# Antibody Fv mutations against a response regulatory domain-containing protein

The target is a response regulatory domain-containing protein from Pentapetalae.

Target sequence: MAAGSSSYSSMVLDEVKTPHVLAVDDSLVDRKLIERLLTKSACKVTTAENGQRALELLGLIDGQHAINNRRLQGPKVHMIITDYCMPGMTGYELLRKIKESSNLKEIPVVIMSSENVPTRIKKCLDEGAKEFMLKPLKQSDVKRLRCHMMQLGQPCNGRLCMGR

Starting Fv, numbered sequentially along each chain: VH: QVQLVQSGAEVKKPGASVKVSCKASGYTDALQLIHWVRQAPGQGLEWMGRILLEDANTKYAPRLQDRVTMTRDTSTSTVYMELSSLRSEDTAVYYCARDLIDPDYRILVWGQGTTVTVSS VL: DVVMTQSPLSLPVTLGQPASISCKSSQSREQLQATVHRNWFQQRPGQSPRRLIYKVSNRDSGVPDRFSGSGSGTDFTLKISRVEAEDVGVYYCMQTVRDISTFGQGTRLEIK

Predicted structure:
Amino acid sequence: MAAGSSSYSSMVLDEVKTPHVLAVDDSLVDRKLIERLLTKSACKVTTAENGQRALELLGLIDGQHAINNRRLQGPKVHMIITDYCMPGMTGYELLRKIKESSNLKEIPVVIMSSENVPTRIKKCLDEGAKEFMLKPLKQSDVKRLRCHMMQLGQPCNGRLCMGR
Amino acid sequence: QVQLVQSGAEVKKPGASVKVSCKASGYTDALQLIHWVRQAPGQGLEWMGRILLEDANTKYAPRLQDRVTMTRDTSTSTVYMELSSLRSEDTAVYYCARDLIDPDYRILVWGQGTTVTVSS
Amino acid sequence: DVVMTQSPLSLPVTLGQPASISCKSSQSREQLQATVHRNWFQQRPGQSPRRLIYKVSNRDSGVPDRFSGSGSGTDFTLKISRVEAEDVGVYYCMQTVRDISTFGQGTRLEIK
Repeated sequence: MAAGSSSYSSMVLDEVKTPHVLAVDDSLVDRKLIERLLTKSACKVTTAENGQRALELLGLIDGQHAINNRRLQGPKVHMIITDYCMPGMTGYELLRKIKESSNLKEIPVVIMSSENVPTRIKKCLDEGAKEFMLKPLKQSDVKRLRCHMMQLGQPCNGRLCMGR
Repeated sequence: QVQLVQSGAEVKKPGASVKVSCKASGYTDALQLIHWVRQAPGQGLEWMGRILLEDANTKYAPRLQDRVTMTRDTSTSTVYMELSSLRSEDTAVYYCARDLIDPDYRILVWGQGTTVTVSS
Repeated sequence: DVVMTQSPLSLPVTLGQPASISCKSSQSREQLQATVHRNWFQQRPGQSPRRLIYKVSNRDSGVPDRFSGSGSGTDFTLKISRVEAEDVGVYYCMQTVRDISTFGQGTRLEIK
């Protein structure tokens, strides 16, 4: 019983993997806030300071357009949180590129903004964003965000994802 | 509770440097951004720069970038602003301000100000 | 070299009446593509400044609800729904872009 219990606990933990979030924001402070809050809530966080860097980390540009380069495939990402206003590529444009990818379109994308602009909200939701929310990210939001994330190797069987 | 205590008034000659300290009392594990803002007599506020306490990342106003340096001492919870090559136009009250970036409670707390007088 | 222009620079107001202060940024269109944070500050006579509004419309802790902020693009506004005697002082807008902050010139609010 004791040995079986230890082995069972190891297998269960191995099946419930740490959620991995890609956080995209051109503001150092906002990016660090997101990283800090999610890390405290047992998420692995990768950050990107702009949309182009996010696409590189997701394997969608720089050798990805014409070539399947397995060395450039990043770690599995269970959610992408992106700011709307970013130089060069907005969060909406990033969302579109993600949803156009057959490999990545299933990843939930959450858009964050400092402004509540109804036309932007509609555009993002119509393009398949999982949520549009106002900054700043709060600890109270994290449980809901964890429920949006894809299951670690399992389908979500209609149950709410339990946050920490 | 956060309290910011700045070093005392200074009188300097042109060409010298001044180093003003700002000590934040009270423990917190929230993100802390320390700004430095100055105000010449009878004038408005001028932002000088900021330092993120977590990693000492700094950003300076372009006008002052070649003369200002901000540092921190984590063991004493103190930040420093040093302004070099002083001119009479640098005569001002120098404020530190701490932006405590907490998702549930956001507040910017100011030090009492440090008067720096640059005169021959 | 961002310039923040406040209007008006002097604002005499009757007690109990509303007040409005506007701020305009001289930013280029390319700088406007970045995340922009907009703040409002109050400095009462003889005191350190106090932040009233951060990120356009959010009140700092302890700021009365008669203060509100709004704006989009290069323009943003501070409103006081009913001016009280304690509101006398100088009000500054501030904008932060790519971690560089710039204050406006200030608006002196006085009671008529």

Every structure and every effect on binding described here is a computer prediction, not a measurement.

## Round 1: heavy-chain D29->M

What happens when methionine replaces this CDR-H1 aspartate?

Result: Predicted affinity is about the same, and the starting design stays. The salt bridge to target K40 disappears, while the backbone hydrogen bond to target R36 survives. This suggests that the bridge contributes little.

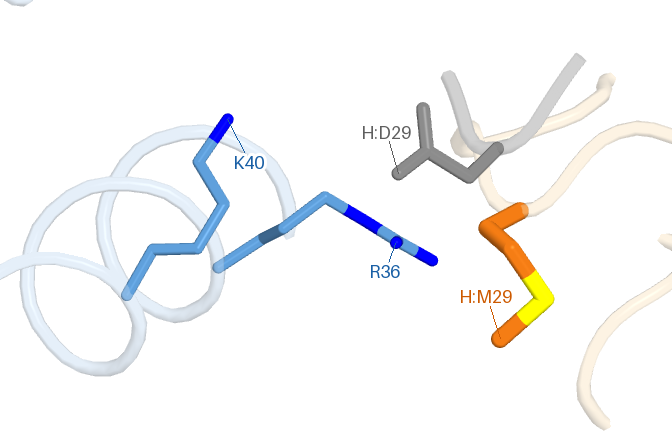
Heavy-chain D29->M beside target R36 and K40, with the old side chain gray, the new one orange and target residues blue. Here and below, any dashes link polar atoms that lie close in one sampled model; the discussion ignores those that don't recur across predictions.

## Round 2: light-chain Q33->F

How does an aromatic ring fare at this CDR-L1 position?

Result: The predicted effect is neutral, so glutamine remains. Phenylalanine gives up glutamine's contact with target P87 but retains the hydrogen bond to target M86, which joins backbone to backbone and needs no side-chain atoms.

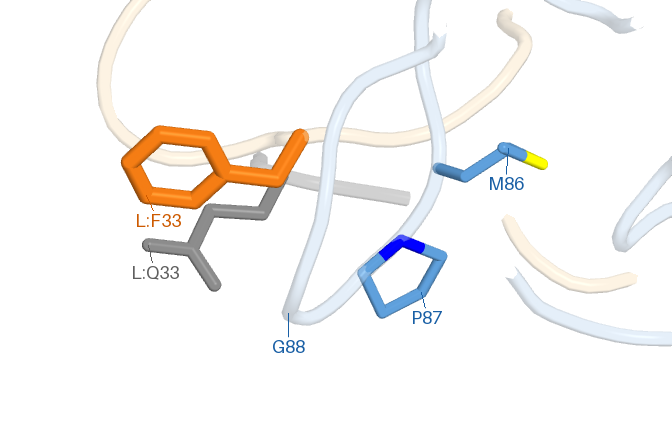
Light-chain Q33->F with target M86, P87 and G88.

## Round 3: light-chain Q33->W

What does the larger tryptophan do in the same place?

Result: It runs level with the starting design in silico and is set aside. The backbone bond to target M86 persists, and the side chain rests against target T90 instead of P87. The position appears to accept bulk without rewarding it.

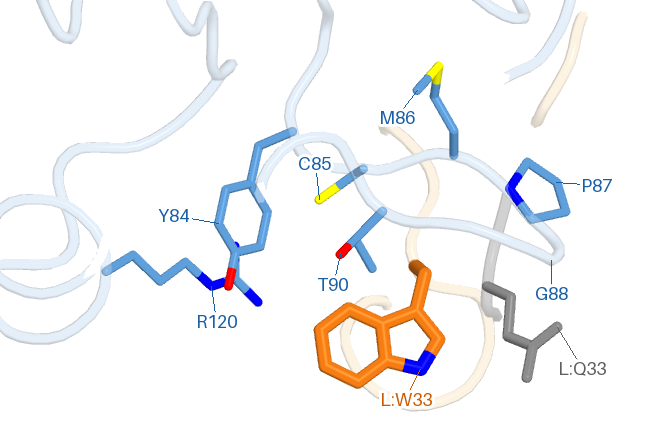
Light-chain Q33->W among target residues including M86, P87 and T90.

## Round 4: heavy-chain D29->E

Does the length of this acidic side chain matter?

Result: Predicted affinity hardly moves, and aspartate stays. Glutamate keeps the backbone hydrogen bond to target R36 and, despite its charge, loses the salt bridge to target K40. As with methionine, that bridge looks dispensable.

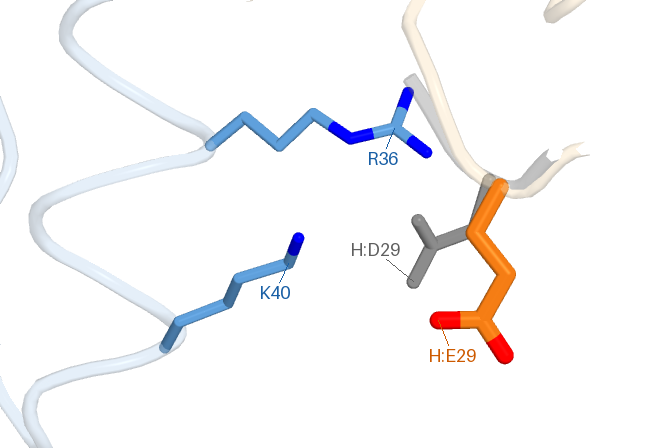
Heavy-chain D29->E near target R36 and K40.

## Round 5: heavy-chain I101->S

What follows when a hydrophobic CDR-H3 residue becomes small and polar?

Result: The predicted effect is negligible, and the mutation is not kept. Isoleucine lies against target V29, whereas serine touches target L33. Elsewhere, heavy-chain E54 gains packing against target K32 and heavy-chain P103 leaves target K138, so the changes may offset one another.

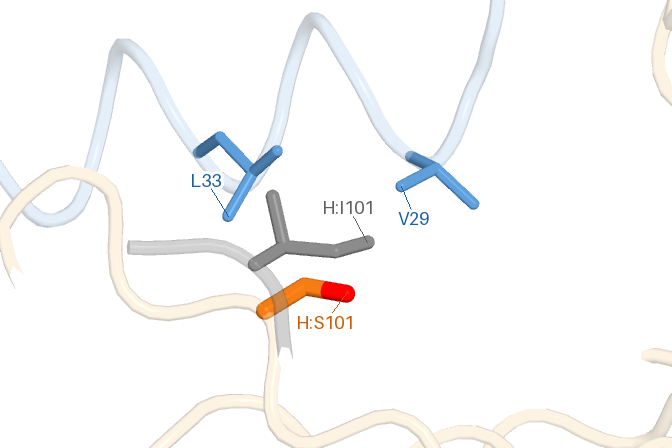
Heavy-chain I101->S with target V29 and L33.

## Round 6: heavy-chain E54->I

How does the design respond to isoleucine in place of this CDR-H2 glutamate?

Result: Predicted affinity is essentially unchanged, leaving the start as the best design so far. Glutamate forms salt bridges with K32 and R36 on a target helix, while isoleucine only grazes R36. The bridges seem to bring little net benefit, perhaps because pairing charges means partly stripping them of water.

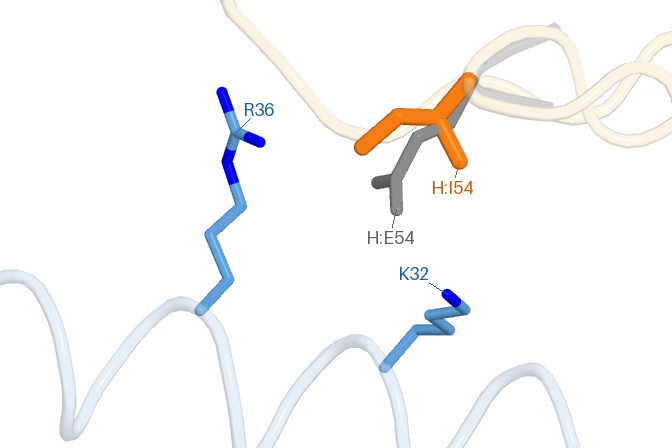
Heavy-chain E54->I with target K32 and R36.

## Round 7: heavy-chain E54->Q

What if the same glutamate becomes its uncharged amide?

Result: This variant outperforms the start in silico, and the mutation is carried forward. The salt bridges to target K32 and R36 go, and glutamine finds no consistent partner. Light-chain T35 gains contact with target S27. Meanwhile, heavy-chain L33 and P103 part from target V29 and K138, respectively, and light-chain Q33 loses its backbone bond to target M86.

These contacts do not explain the gain. Nor does charge removal alone, since isoleucine is also uncharged.

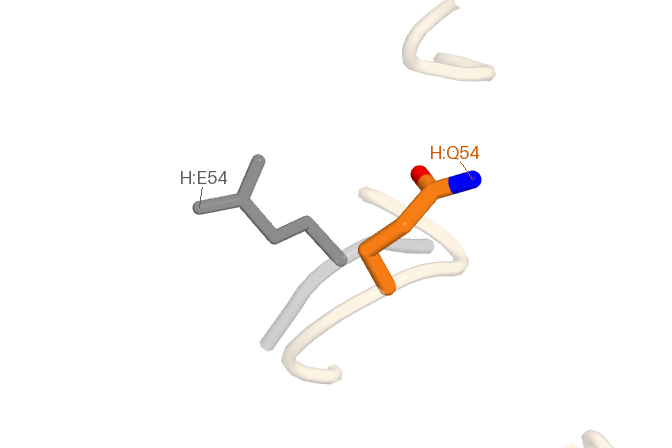
Heavy-chain E54->Q, with the old binder laid onto the new pose and no target residue near enough to draw.

## Round 8: light-chain D99->S

Can serine stand in for this CDR-L3 aspartate?

Result: Predicted affinity is lower than for the best design so far, so aspartate is retained. It nestles against target L28 and hydrogen-bonds to that residue's backbone, whereas serine scarcely reaches it. Light-chain R29 also stops packing against target E115, although heavy-chain L31 picks up target L33. Losing the hold on target L28 is a plausible cause.

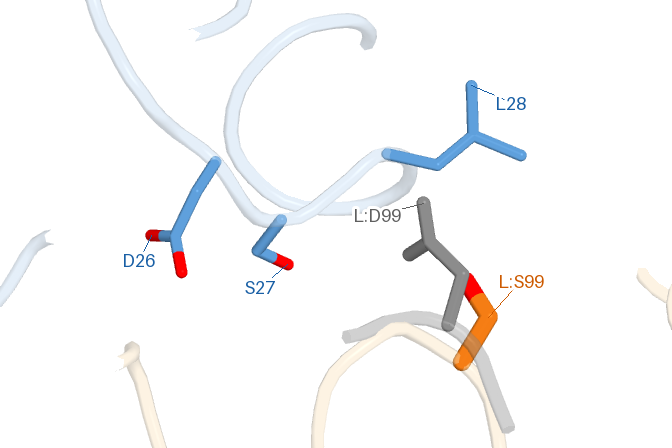
Light-chain D99->S beside target D26, S27 and L28.

## Round 9: heavy-chain L31->I

What comes of moving the branch point of this CDR-H1 side chain?

Result: The predicted effect is positive, and isoleucine joins heavy-chain Q54 in the best design so far. Going into this round, leucine contacts target K32 and R36. Isoleucine keeps both and also meets target L33. Branching closer to the backbone probably fits this helix face more snugly, against the leucine and the hydrocarbon stems of the basic residues.

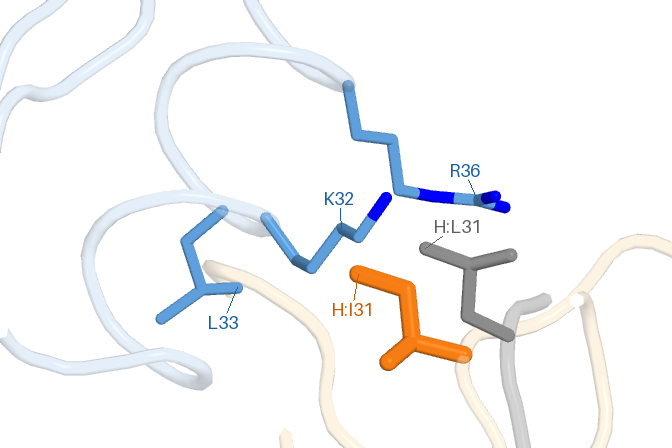
Heavy-chain L31->I with target K32, L33 and R36.

## Round 10: heavy-chain L52->D

How does a negative charge fare in place of this CDR-H2 leucine?

Result: Predicted affinity is higher, and the mutation is kept. Leucine sits against target L28 and K32. Aspartate lets go of L28, stays against K32 and adds a salt bridge to it. Pairing with the lysine's charge from this position appears to be worth more than the hydrophobic contact it replaces.

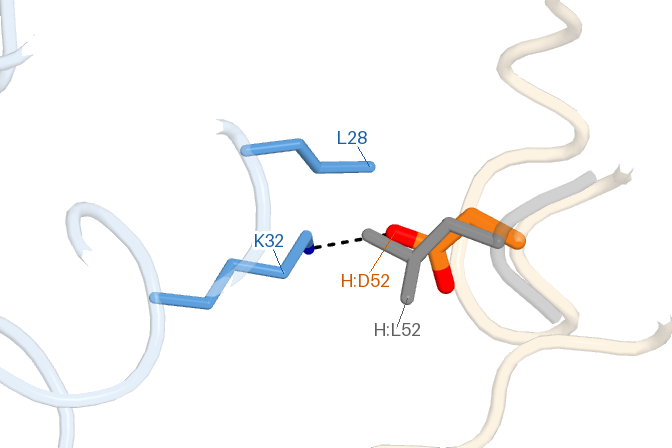
Heavy-chain L52->D with target L28 and K32.

## Round 11: light-chain D99->N

Does the charge on this CDR-L3 aspartate matter?

Result: Asparagine ties with the best design so far in silico and is not adopted. It preserves the hydrogen bond to the backbone of target L28 and adds another to the backbone of target D26. Taken with the serine variant, this suggests that reaching the target backbone matters more than carrying a charge.

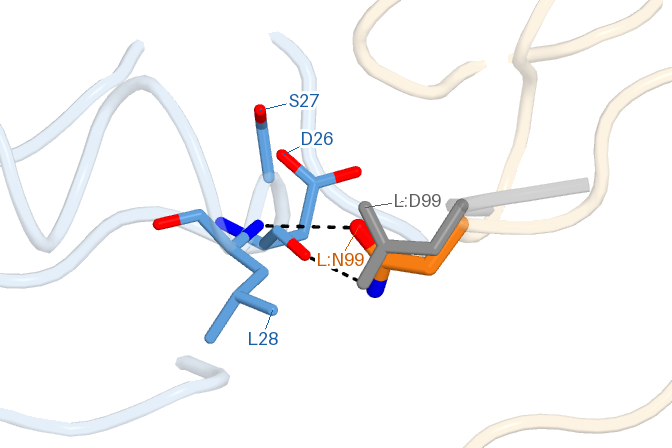
Light-chain D99->N beside target D26, S27 and L28.

## Round 12: light-chain T35->Y

What happens when this CDR-L1 threonine becomes tyrosine?

Result: The predicted effect is strongly negative, and threonine stays. Threonine hydrogen-bonds to target D26, D83 and the backbone of C85, uses its own backbone to bond with D26 and C85, and touches S27. Tyrosine trades this network for packing against target C85, M86 and P87. Heavy-chain D29 and D102 also lose salt bridges to target R36, and light-chain A34 loses target P87. The ring is probably too large for this polar site and disturbs the wider interface.

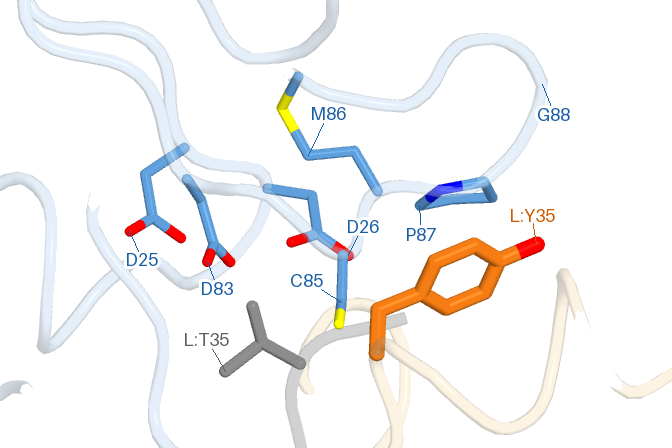
Light-chain T35->Y among target residues including D26, D83, C85, M86 and P87.

## Round 13: light-chain R29->K

Are arginine and lysine interchangeable at this CDR-L1 position?

Result: There is no clear change in predicted affinity, so arginine remains. It lies against target E115 and forms a salt bridge with it, while lysine makes no lasting contact. That pairing therefore seems optional.

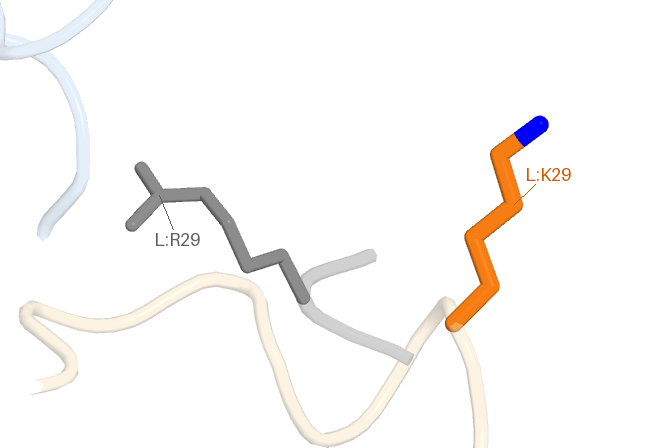
Light-chain R29->K, with the old binder superposed on the new pose and no target residue close enough to show.

## Round 14: heavy-chain L33->G

What is the effect of removing this CDR-H1 side chain?

Result: Glycine underperforms the best design so far in silico by a wide margin, and leucine is kept. Leucine presses against target L28, while glycine has no stable contact with the target. The lost hydrophobic packing may be only part of the cause, since glycine could also loosen the loop or leave a cavity in the antibody.

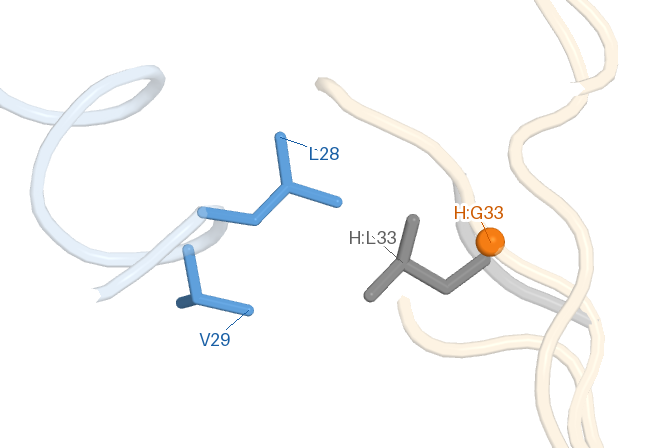
Heavy-chain L33->G with target L28 and V29.

## Round 15: heavy-chain D102->M

How does methionine compare with this CDR-H3 aspartate?

Result: The predicted effect is neutral, and aspartate stays. Its salt bridge to target R36 gives way to methionine lying along the same arginine, and heavy-chain P103 loses touch with target L37. The new packing may compensate for what is lost.

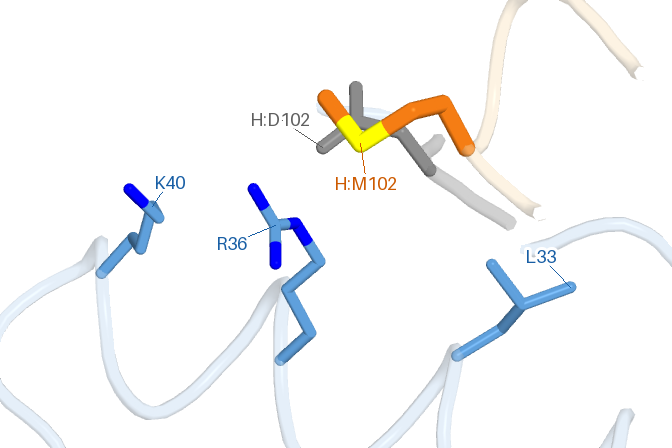
Heavy-chain D102->M with target L33, R36 and K40.

## The final design

The best design overall comes from round 10 and carries heavy-chain L31->I, L52->D and E54->Q, with the light chain unchanged. Its predicted affinity is far higher than that of the start, and its interface is modelled with confidence. In this complex, heavy-chain Q54 hydrogen-bonds to target K32.

Final sequence: VH: QVQLVQSGAEVKKPGASVKVSCKASGYTDAIQLIHWVRQAPGQGLEWMGRIDLQDANTKYAPRLQDRVTMTRDTSTSTVYMELSSLRSEDTAVYYCARDLIDPDYRILVWGQGTTVTVSS VL: DVVMTQSPLSLPVTLGQPASISCKSSQSREQLQATVHRNWFQQRPGQSPRRLIYKVSNRDSGVPDRFSGSGSGTDFTLKISRVEAEDVGVYYCMQTVRDISTFGQGTRLEIK

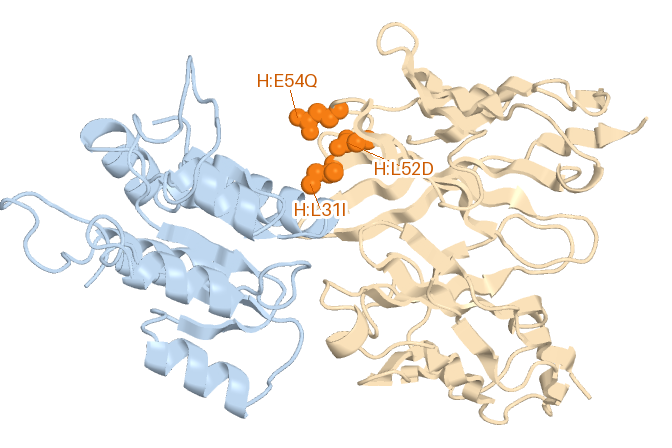
The whole final complex, with the target pale blue, the binder pale orange and side chains that differ from the start as orange spheres.

## What this target wants from a binder

Along the target helix from L28 to R36, the predictions favor branched hydrophobic side chains: isoleucine at heavy-chain 31 against target K32, L33 and R36, and leucine at heavy-chain 33 against target L28. Around target K32, they favor aspartate at heavy-chain 52, alongside the untested heavy-chain D55, but neutral glutamine at heavy-chain 54. The value of an acid seems to depend on where it sits.

At the acidic site formed by target D26 and D83, the predictions favor a small hydrogen-bonding residue, threonine, at light-chain 35. Light-chain 99 does best with aspartate or asparagine, either of which reaches the backbone of target L28.

Heavy-chain 29, 101 and 102 and light-chain 29 and 33 tolerate the substitutions tried, even where a salt bridge is lost. The changes to avoid, according to the predictions, are a bulky ring at light-chain 35, loss of the side chain at heavy-chain 33, and shortening light-chain 99 to serine.